The target was a HAD family hydrolase from Alphaproteobacteria.

Target sequence: MKPLLICDCDEVLMTFAGPFAEHLDEMHGLELKLESFALAGNIRRKSDGEPVPQSALRGLLGDFFSRGMHRQVPAPGAPEALASLKADFDIVILTNIEDEYRDGRREQLRRHGMTYEVFCNSGPKGPALSRLLADHGRPPAVFVDDLPPHHQSVSEVEPQVHRIHMVADPTLRSLIPAAKAAHARIDDWPSASTYLSRLVAEKTLADGGAVRR

Starting minibinder sequence: MTKEEKLRKLLEQNRRGLEAAKEILEEGDEDDVRFQLLMLKVINEQIYDIDPGARNANEKIDEILDYVEDGDKEGAKEAIEEALEEAEEELRRR

The predicted pose of the binder on its target:
């Protein structure tokens, strides 16, 4: 059974923070402070400096995913790495966007040579990853994501899944601490591809259906 | 950026994140509340790494998570407000 590679999209396969900041500025007159990996409280109106309320964030993200995805470009080497890894992995995308943006995300990725099945999620990714494993016959699996809470969530639900913390945007690398719940921190796709190929060659991935630990 | 400047920014991020958690809790999005609380744990670990003498707020965050899991919105709200008071006090000391 081929192992399953479960990849995040934003800040892993596609740029996000820069494109989102450009969208907020150009479309809404808002400034995103790229000094932190958190969005909450870091978006301000340029007119008076006041923070945008949390209740507005969902709508701003939705507006970006609806009409701003064209601003995103692939992380360096990502399309080529995934194309090479298909020989050893079944590849799926697990992305925290609402279901209504799935087709746009799929088309965005297709245009960049990343034609893989896209699964949408909200909140921590552990439960969604568990369902993906069950639906794929519980193969050995690897999870790649830029946000430490997703690594924590996966570790609690499917601790045997190998977890790679990746922050593909060089400007964010120093802002996002290494995820304590990840097995490795690898920030570029050439390096991650080599690492993943080694895991397959050494047969070190745990069975996704095995007992947790 | 100086150590003190980084610490102040993280403390402000913690305060803002707690305000966000309270707003999300009032909207009833349990999955989003849990995610926000996990983000706060990361921020508090960064604070502790810079200043080991700072309060370890993650015990309070775990308390809030327990209230959320139990469906106790009032308990969660009170615990968030206690955490906010502590966060604001810490900012005033800086």
């Amino acid at each position: 059974m081929k192992p399953l590679l479960i990849c995040d999209c934003d800040e892993v396969l596609m740029t996000f923070a820069g494109p989102f900041a450009e969208h907020l500025d150009e479309m809404h007159g808002l400034e995103l402070k790229l000094e932190s990996f958190a969005l909450a409280g870091n978006i301000r109106r340029k007119s008076d400096g006041e923070p945008v309320p949390q209740s507005a964030l969902r709508g701003l993200l939705g507006d970006f995913f609806s009409r701003g995805m064209h601003r995103q470009v692939p992380a360096p080497g990502a399309p080529e790495a995934l194309a090479s890894l298909k020989a050893d992995f079944d590849i799926v995308i697990l992305t925290n966007i609402e279901d209504e943006y799935r087709d746009g995300r799929r088309e965005q990725l297709r245009r960049h040579g990343m034609t893989y099945e896209v699964f949408c999620n909200s909140g921590p990714k552990g439960p969604a990853l568990s369902r993906l494993l069950a639906d794929h016959g519980r193969p050995p699996a690897v999870f790649v994501d830029d946000l430490p809470p997703h690594h924590q969530s996966v570790s609690e639900v499917e601790p045997q899944v190998h977890r790679i913390h990746m922050v593909a945007d060089p400007t964010l690398r120093s802002l996002i601490p290494a995820a304590k719940a990840a097995h490795a921190r690898i920030d570029d796709w050439p390096s991650a591809s080599t690492y993943l190929s080694r895991l397959v060659a050494e047969k070190t991935l745990a069975d996704g259906g095995a007992v947790r630990r | 950026m100086t150590k003190e400047e980084k610490l102040r920014k993280l403390l402000e991020q913690n305060r803002r994140g707690l305000e966000a958690a309270k707003e999300i809790l009032e909207e009833g999005d349990e999955d989003d509340v849990r995610f926000q609380l996990l983000m706060l744990k990361v921020i508090n670990e960064q604070i502790y790494d810079i200043d080991p003498g700072a309060r370890n707020a993650n015990e309070k965050i775990d308390e809030i998570l327990d209230y959320v899991e139990d469906g106790d919105k009032e308990g969660a709200k009170e615990a968030i407000e206690e955490a906010l008071e502590e966060a604001e006090e810490e900012l005033r000391r800086r």

All structures and effects on binding described here were computed, with a model scoring each interface, and none was measured.

## Trial 1: E45R

Glu45, on the binder's second helix, lay against the target's Lys180 and formed a salt bridge with it. With arginine there, the design scored far below the starting sequence, which remained the incumbent. Arg45 still reached Lys180, so the likely cause was that an attractive pair had become two positive charges side by side.

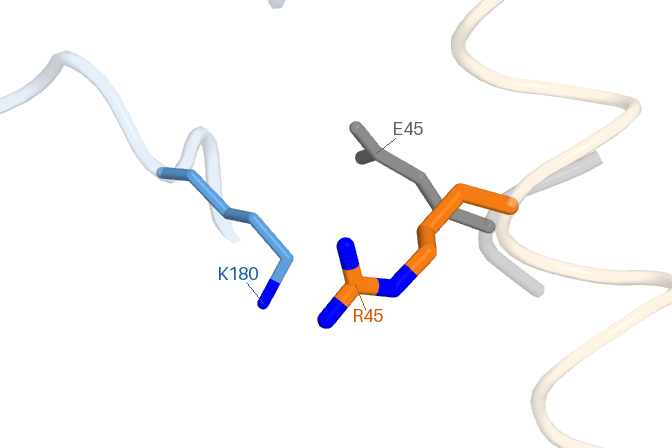
E45R beside target Lys180, with the old side chain in gray, the new one in orange and the target residue in blue. Here and below, any dashes link polar atoms that lie close in one sampled model; only those that persist from model to model count as bonds in the text.

## Trial 2: M39E

Met39, also on the second helix, touched the target's Phe37, Ala38 and Pro149. The mutation to glutamate was predicted to strengthen binding, and this design became the incumbent. Glu39 met the same three residues. Its methylene groups may have preserved the packing while its charged tip favored water, but the contacts alone did not explain the gain.

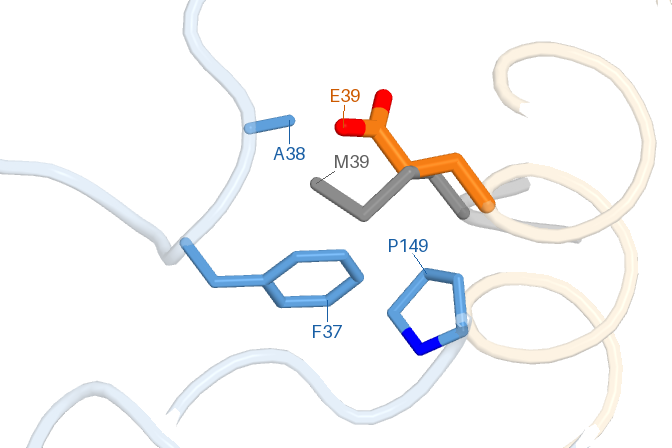
M39E with target Phe37, Ala38 and Pro149.

## Trial 3: V42E

One turn along the helix, Val42 nestled against the target's Phe37, Pro148 and Pro149. Glutamate here was expected to reduce affinity, so valine stayed. Of those partners, Glu42 kept only Pro148. A compact, nonpolar side chain probably fitted these rings better than a carboxylate, which is costly to pull out of water.

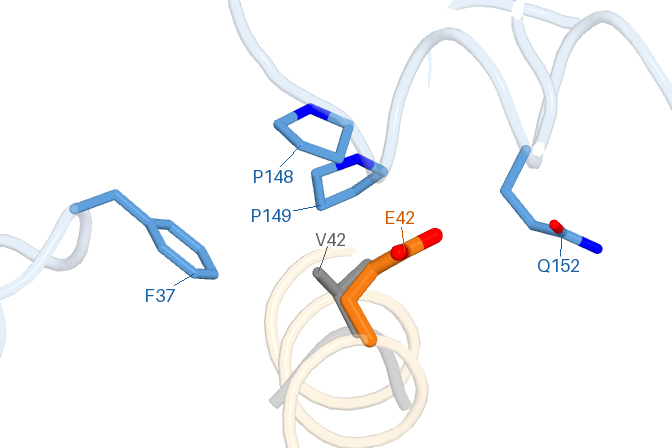
V42E with target Phe37, Pro148, Pro149 and Gln152.

## Trial 4: I24S

Ile24, on the binder's first helix, rested against the target's Gln54. The serine variant scored above the incumbent and replaced it, carrying M39E along. Ser24 had no lasting contact with the target, while binder Asp31 gained one with target Gly123. Removing a bulky hydrophobic group beside a polar residue may have let the binder settle differently.

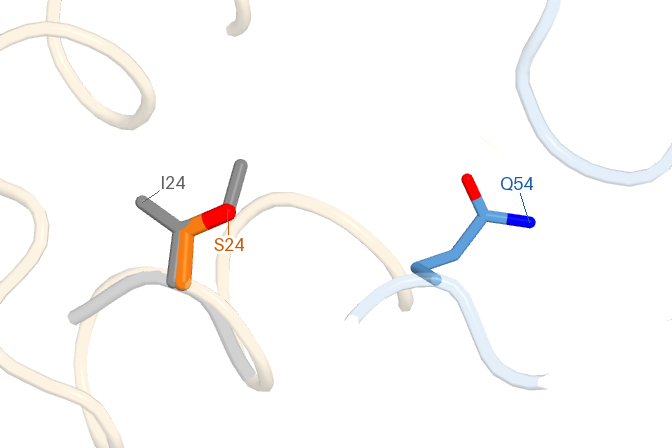
I24S near target Gln54.

## Trial 5: D31N

Early in the second helix, Asp31 hydrogen-bonded to the target's Ser122 and touched both it and Gly123. Asparagine left predicted binding essentially unchanged and was not adopted. Asn31 bonded to the Ser122 backbone, and binder Lys9 and Val42 picked up target Glu35 and Pro177, respectively. A neutral hydrogen-bonding group apparently served as well as a charged one.

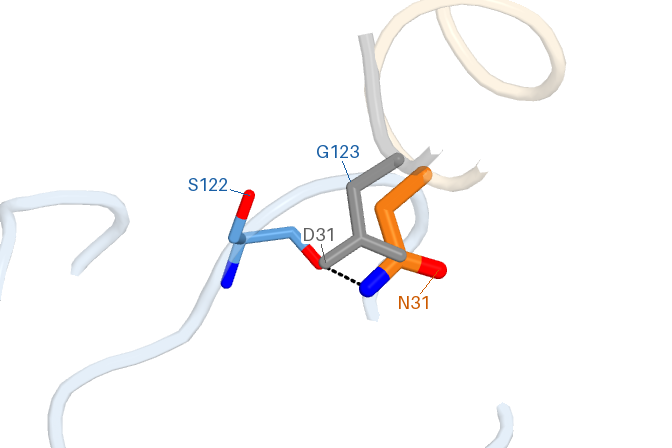
D31N with target Ser122 and Gly123.

## Trial 6: D29P

Asp29, in the loop between the binder's first two helices, only grazed the target's Arg58 in the incumbent. Proline was predicted to weaken binding and was dropped. Although Pro29 leaned on Arg58, hydrogen bonds from binder Arg16 to target Asn42 and from binder Asp31 to target Ser122 disappeared. Proline's restricted backbone may have shifted the loop and its flanking helices.

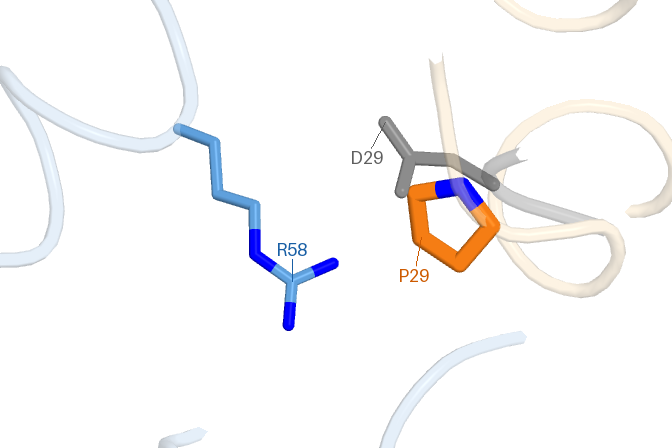
D29P beside target Arg58.

## Trial 7: E39Y

Glu39, in contact with the target's Phe37, Ala38 and Pro149, was changed to tyrosine. The result scored about level with the incumbent, so glutamate stayed.

Tyr39 kept Phe37 and Ala38 but lost Pro149. Binder Asp32 traded its salt bridge with target Arg58 for a hydrogen bond to Gln54, and binder Phe35 exchanged target Gly123 for Leu147. Negative charge therefore seemed unnecessary at position 39. Glutamate and tyrosine both offer a hydrogen-bonding tip, which might be their advantage over methionine.

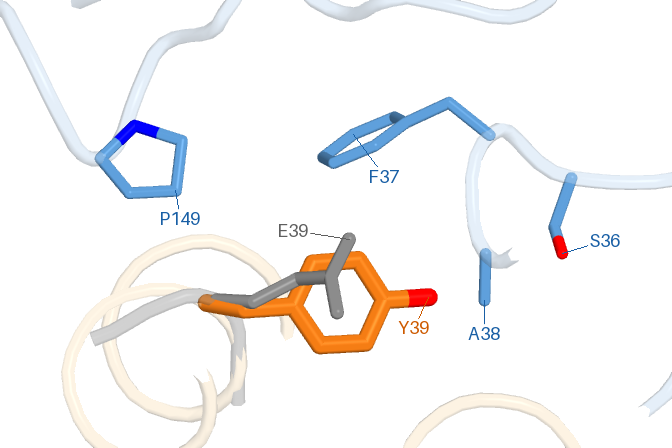
E39Y with target Ser36, Phe37, Ala38 and Pro149.

## Trial 8: K9N

Lys9, on the first helix, made only marginal contact with the target's Glu35. No real change in affinity was expected from asparagine, and the incumbent stood. Asn9 had no consistent target partner, and binder Glu39 slipped off target Ala38. The lysine had probably contributed little, despite the opposite charge nearby.

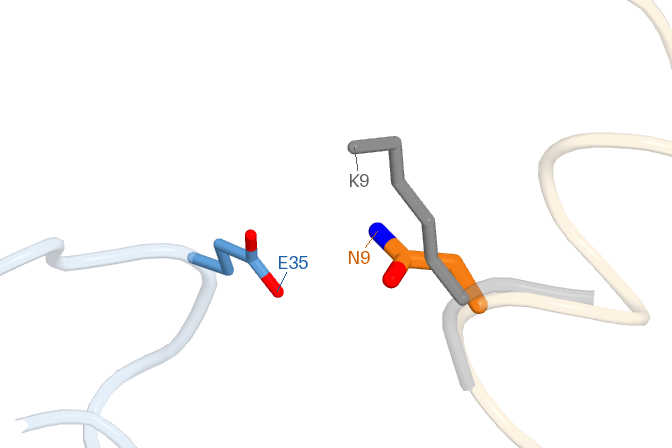
K9N near target Glu35.

## Trial 9: Q46E

Late in the second helix, Gln46 sat against the target's Pro177. Glutamate scored about the same and was not carried forward. Glu46 still touched Pro177, though binder Glu39 lost target Ala38. The two side chains have similar shapes, and the uncharged proline presumably offered little to distinguish them.

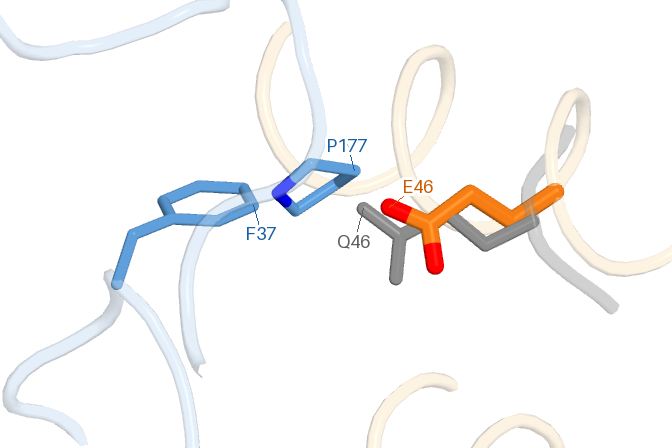
Q46E with target Phe37 and Pro177.

## Trial 10: E23Q

Glu23, on the first helix, lay along the target's Gln54 and hydrogen-bonded to the backbone of Gln54 and Ser55. Glutamine was predicted neither to strengthen nor to weaken binding, so glutamate was retained. Gln23 preserved both interactions with Gln54 but lacked the Ser55 bond, suggesting that this bond and the charge were dispensable.

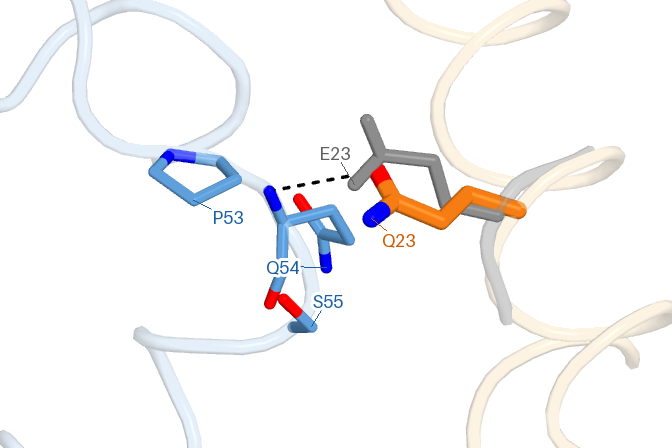
E23Q with target Pro53, Gln54 and Ser55.

## Trial 11: Q46V

Binder Gln46, the neighbor of target Pro177, was next replaced with valine. Predicted affinity hardly moved, and the incumbent was kept. Val46 also touched Pro177. Binder Arg16 moved its hydrogen bond from target Asn42 to the Ala40 backbone, and binder Phe35 gained target Leu147. With amide, acid and hydrocarbon faring alike, position 46 looked permissive.

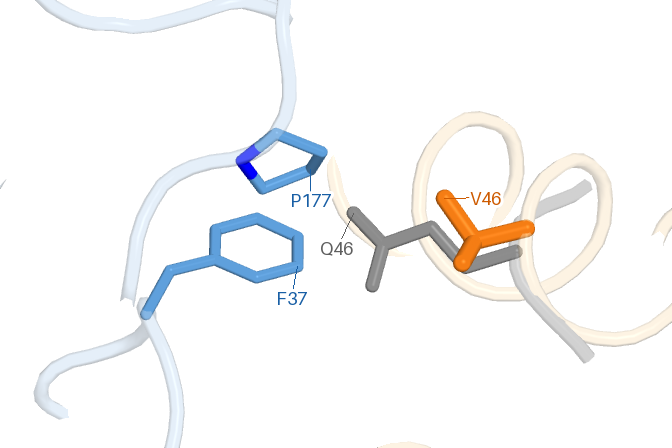
Q46V with target Phe37 and Pro177.

## Trial 12: D29A

The binder's loop residue Asp29, in glancing contact with target Arg58, was shortened to alanine. This variant scored on a par with the incumbent and was set aside. Ala29 likewise only brushed Arg58, and binder Glu39 lost target Ala38. Since the carboxylate could go at no clear cost, the earlier proline penalty more likely came from backbone constraint than from lost charge.

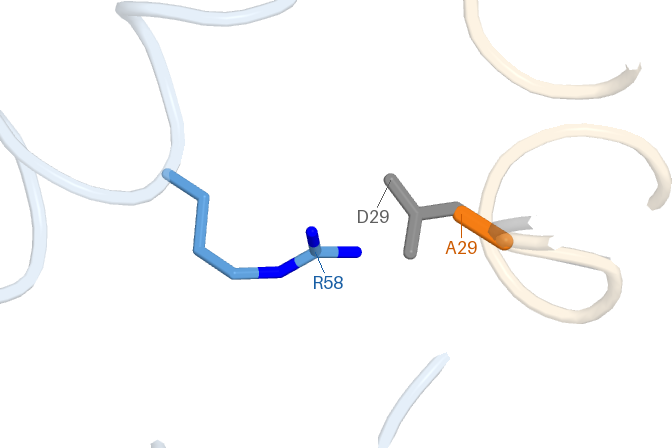
D29A beside target Arg58.

## Trial 13: L38F

Leu38, midway along the second helix, touched the target's Pro124 and Pro149. Phenylalanine was expected to enhance affinity, and it joined M39E and I24S in a new incumbent. Phe38 kept both prolines and also reached Gln152, Ser153 and Glu156 on a target helix. The broad ring probably covered surface that leucine had left open.

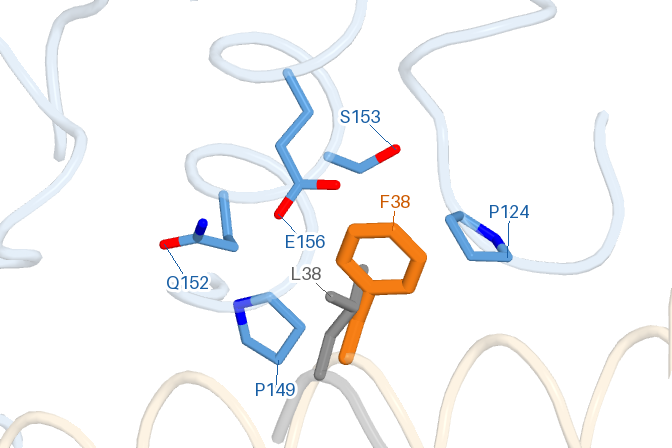
L38F with target Pro124, Pro149, Gln152, Ser153 and Glu156.

## Trial 14: K41E

Lys41, on the second helix, formed a salt bridge with the target's Glu156. Reversing its charge was predicted to weaken binding greatly, and lysine stayed.

Glu41 found no stable partner. Binder Phe38 lost target Glu156, binder Glu27 lost target Ser55, and binder Asp31 gave up its hydrogen bond to target Ser122. New contacts from binder Lys9 and Gln13 did not compensate. Losing the bridge, together with repulsion from Glu156, plausibly unsettled the wider interface.

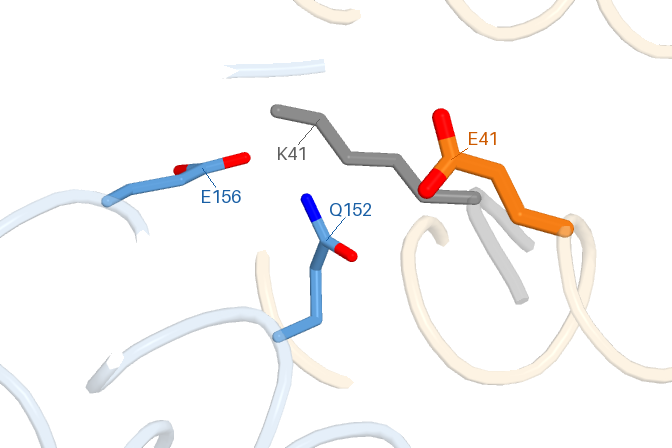
K41E with target Gln152 and Glu156.

## Trial 15: F38N

Binder Phe38 spanned the target's Pro124, Pro149, Gln152, Ser153 and Glu156. The asparagine variant scored far below the incumbent and was discarded. Asn38 touched only Pro149. Binder Asp31, Arg34 and Phe35 also lost contacts along the target's Ser122 to Pro124 loop, although binder Lys9 and Gln13 gained some elsewhere. Taken with leucine, this suggested that position 38 rewarded a large nonpolar surface.

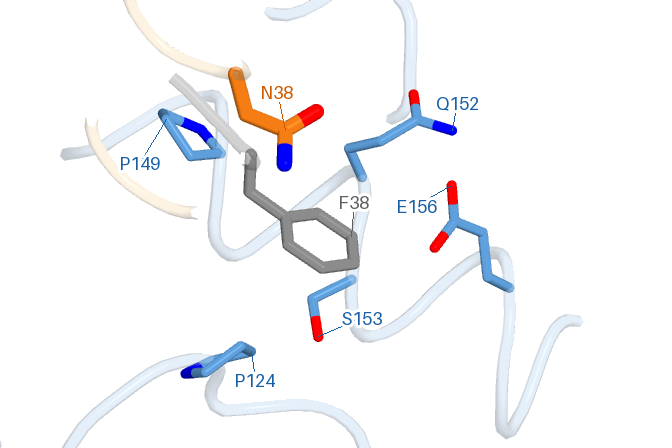
F38N with target Pro124, Pro149, Gln152, Ser153 and Glu156.

## The resulting design

The best design combined I24S, M39E and L38F. It scored far above the starting binder, and its interface was modelled with confidence.

Final sequence: MTKEEKLRKLLEQNRRGLEAAKESLEEGDEDDVRFQLFELKVINEQIYDIDPGARNANEKIDEILDYVEDGDKEGAKEAIEEALEEAEEELRRR

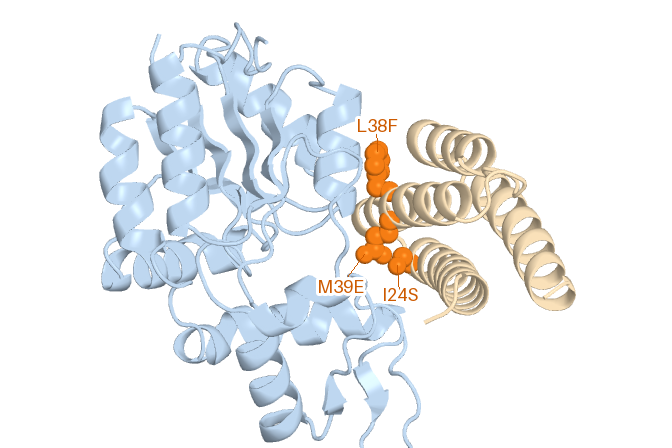
The final complex, with the target in pale blue, the binder in pale orange and the side chains changed by I24S, M39E and L38F as orange spheres.

## What the predictions favored

The predictions favored an interface carried by the binder's second helix. Position 38 did best with an aromatic ring reaching from target Pro124 and Pro149 to Glu156, and position 42 with nonpolar valine against target Phe37, Pro148 and Pro149. Binder Phe35 packed alongside them but was never varied. Glutamate or tyrosine suited position 39, and on the first helix a small serine was preferred to isoleucine at 24.

Charge appeared to matter at two sites. Target Glu156 favored a positive partner at binder position 41, while target Lys180 favored an acidic neighbor, supplied by binder Glu45 in the starting model and Asp49 in the final one. Binder positions 9, 23, 31 and 46 tolerated the mutations tried, as did 29 with alanine.

The changes to avoid, by these predictions, were charge reversal at 41 or 45 and a small polar residue at 38, followed by a carboxylate at 42 and proline in the loop at 29.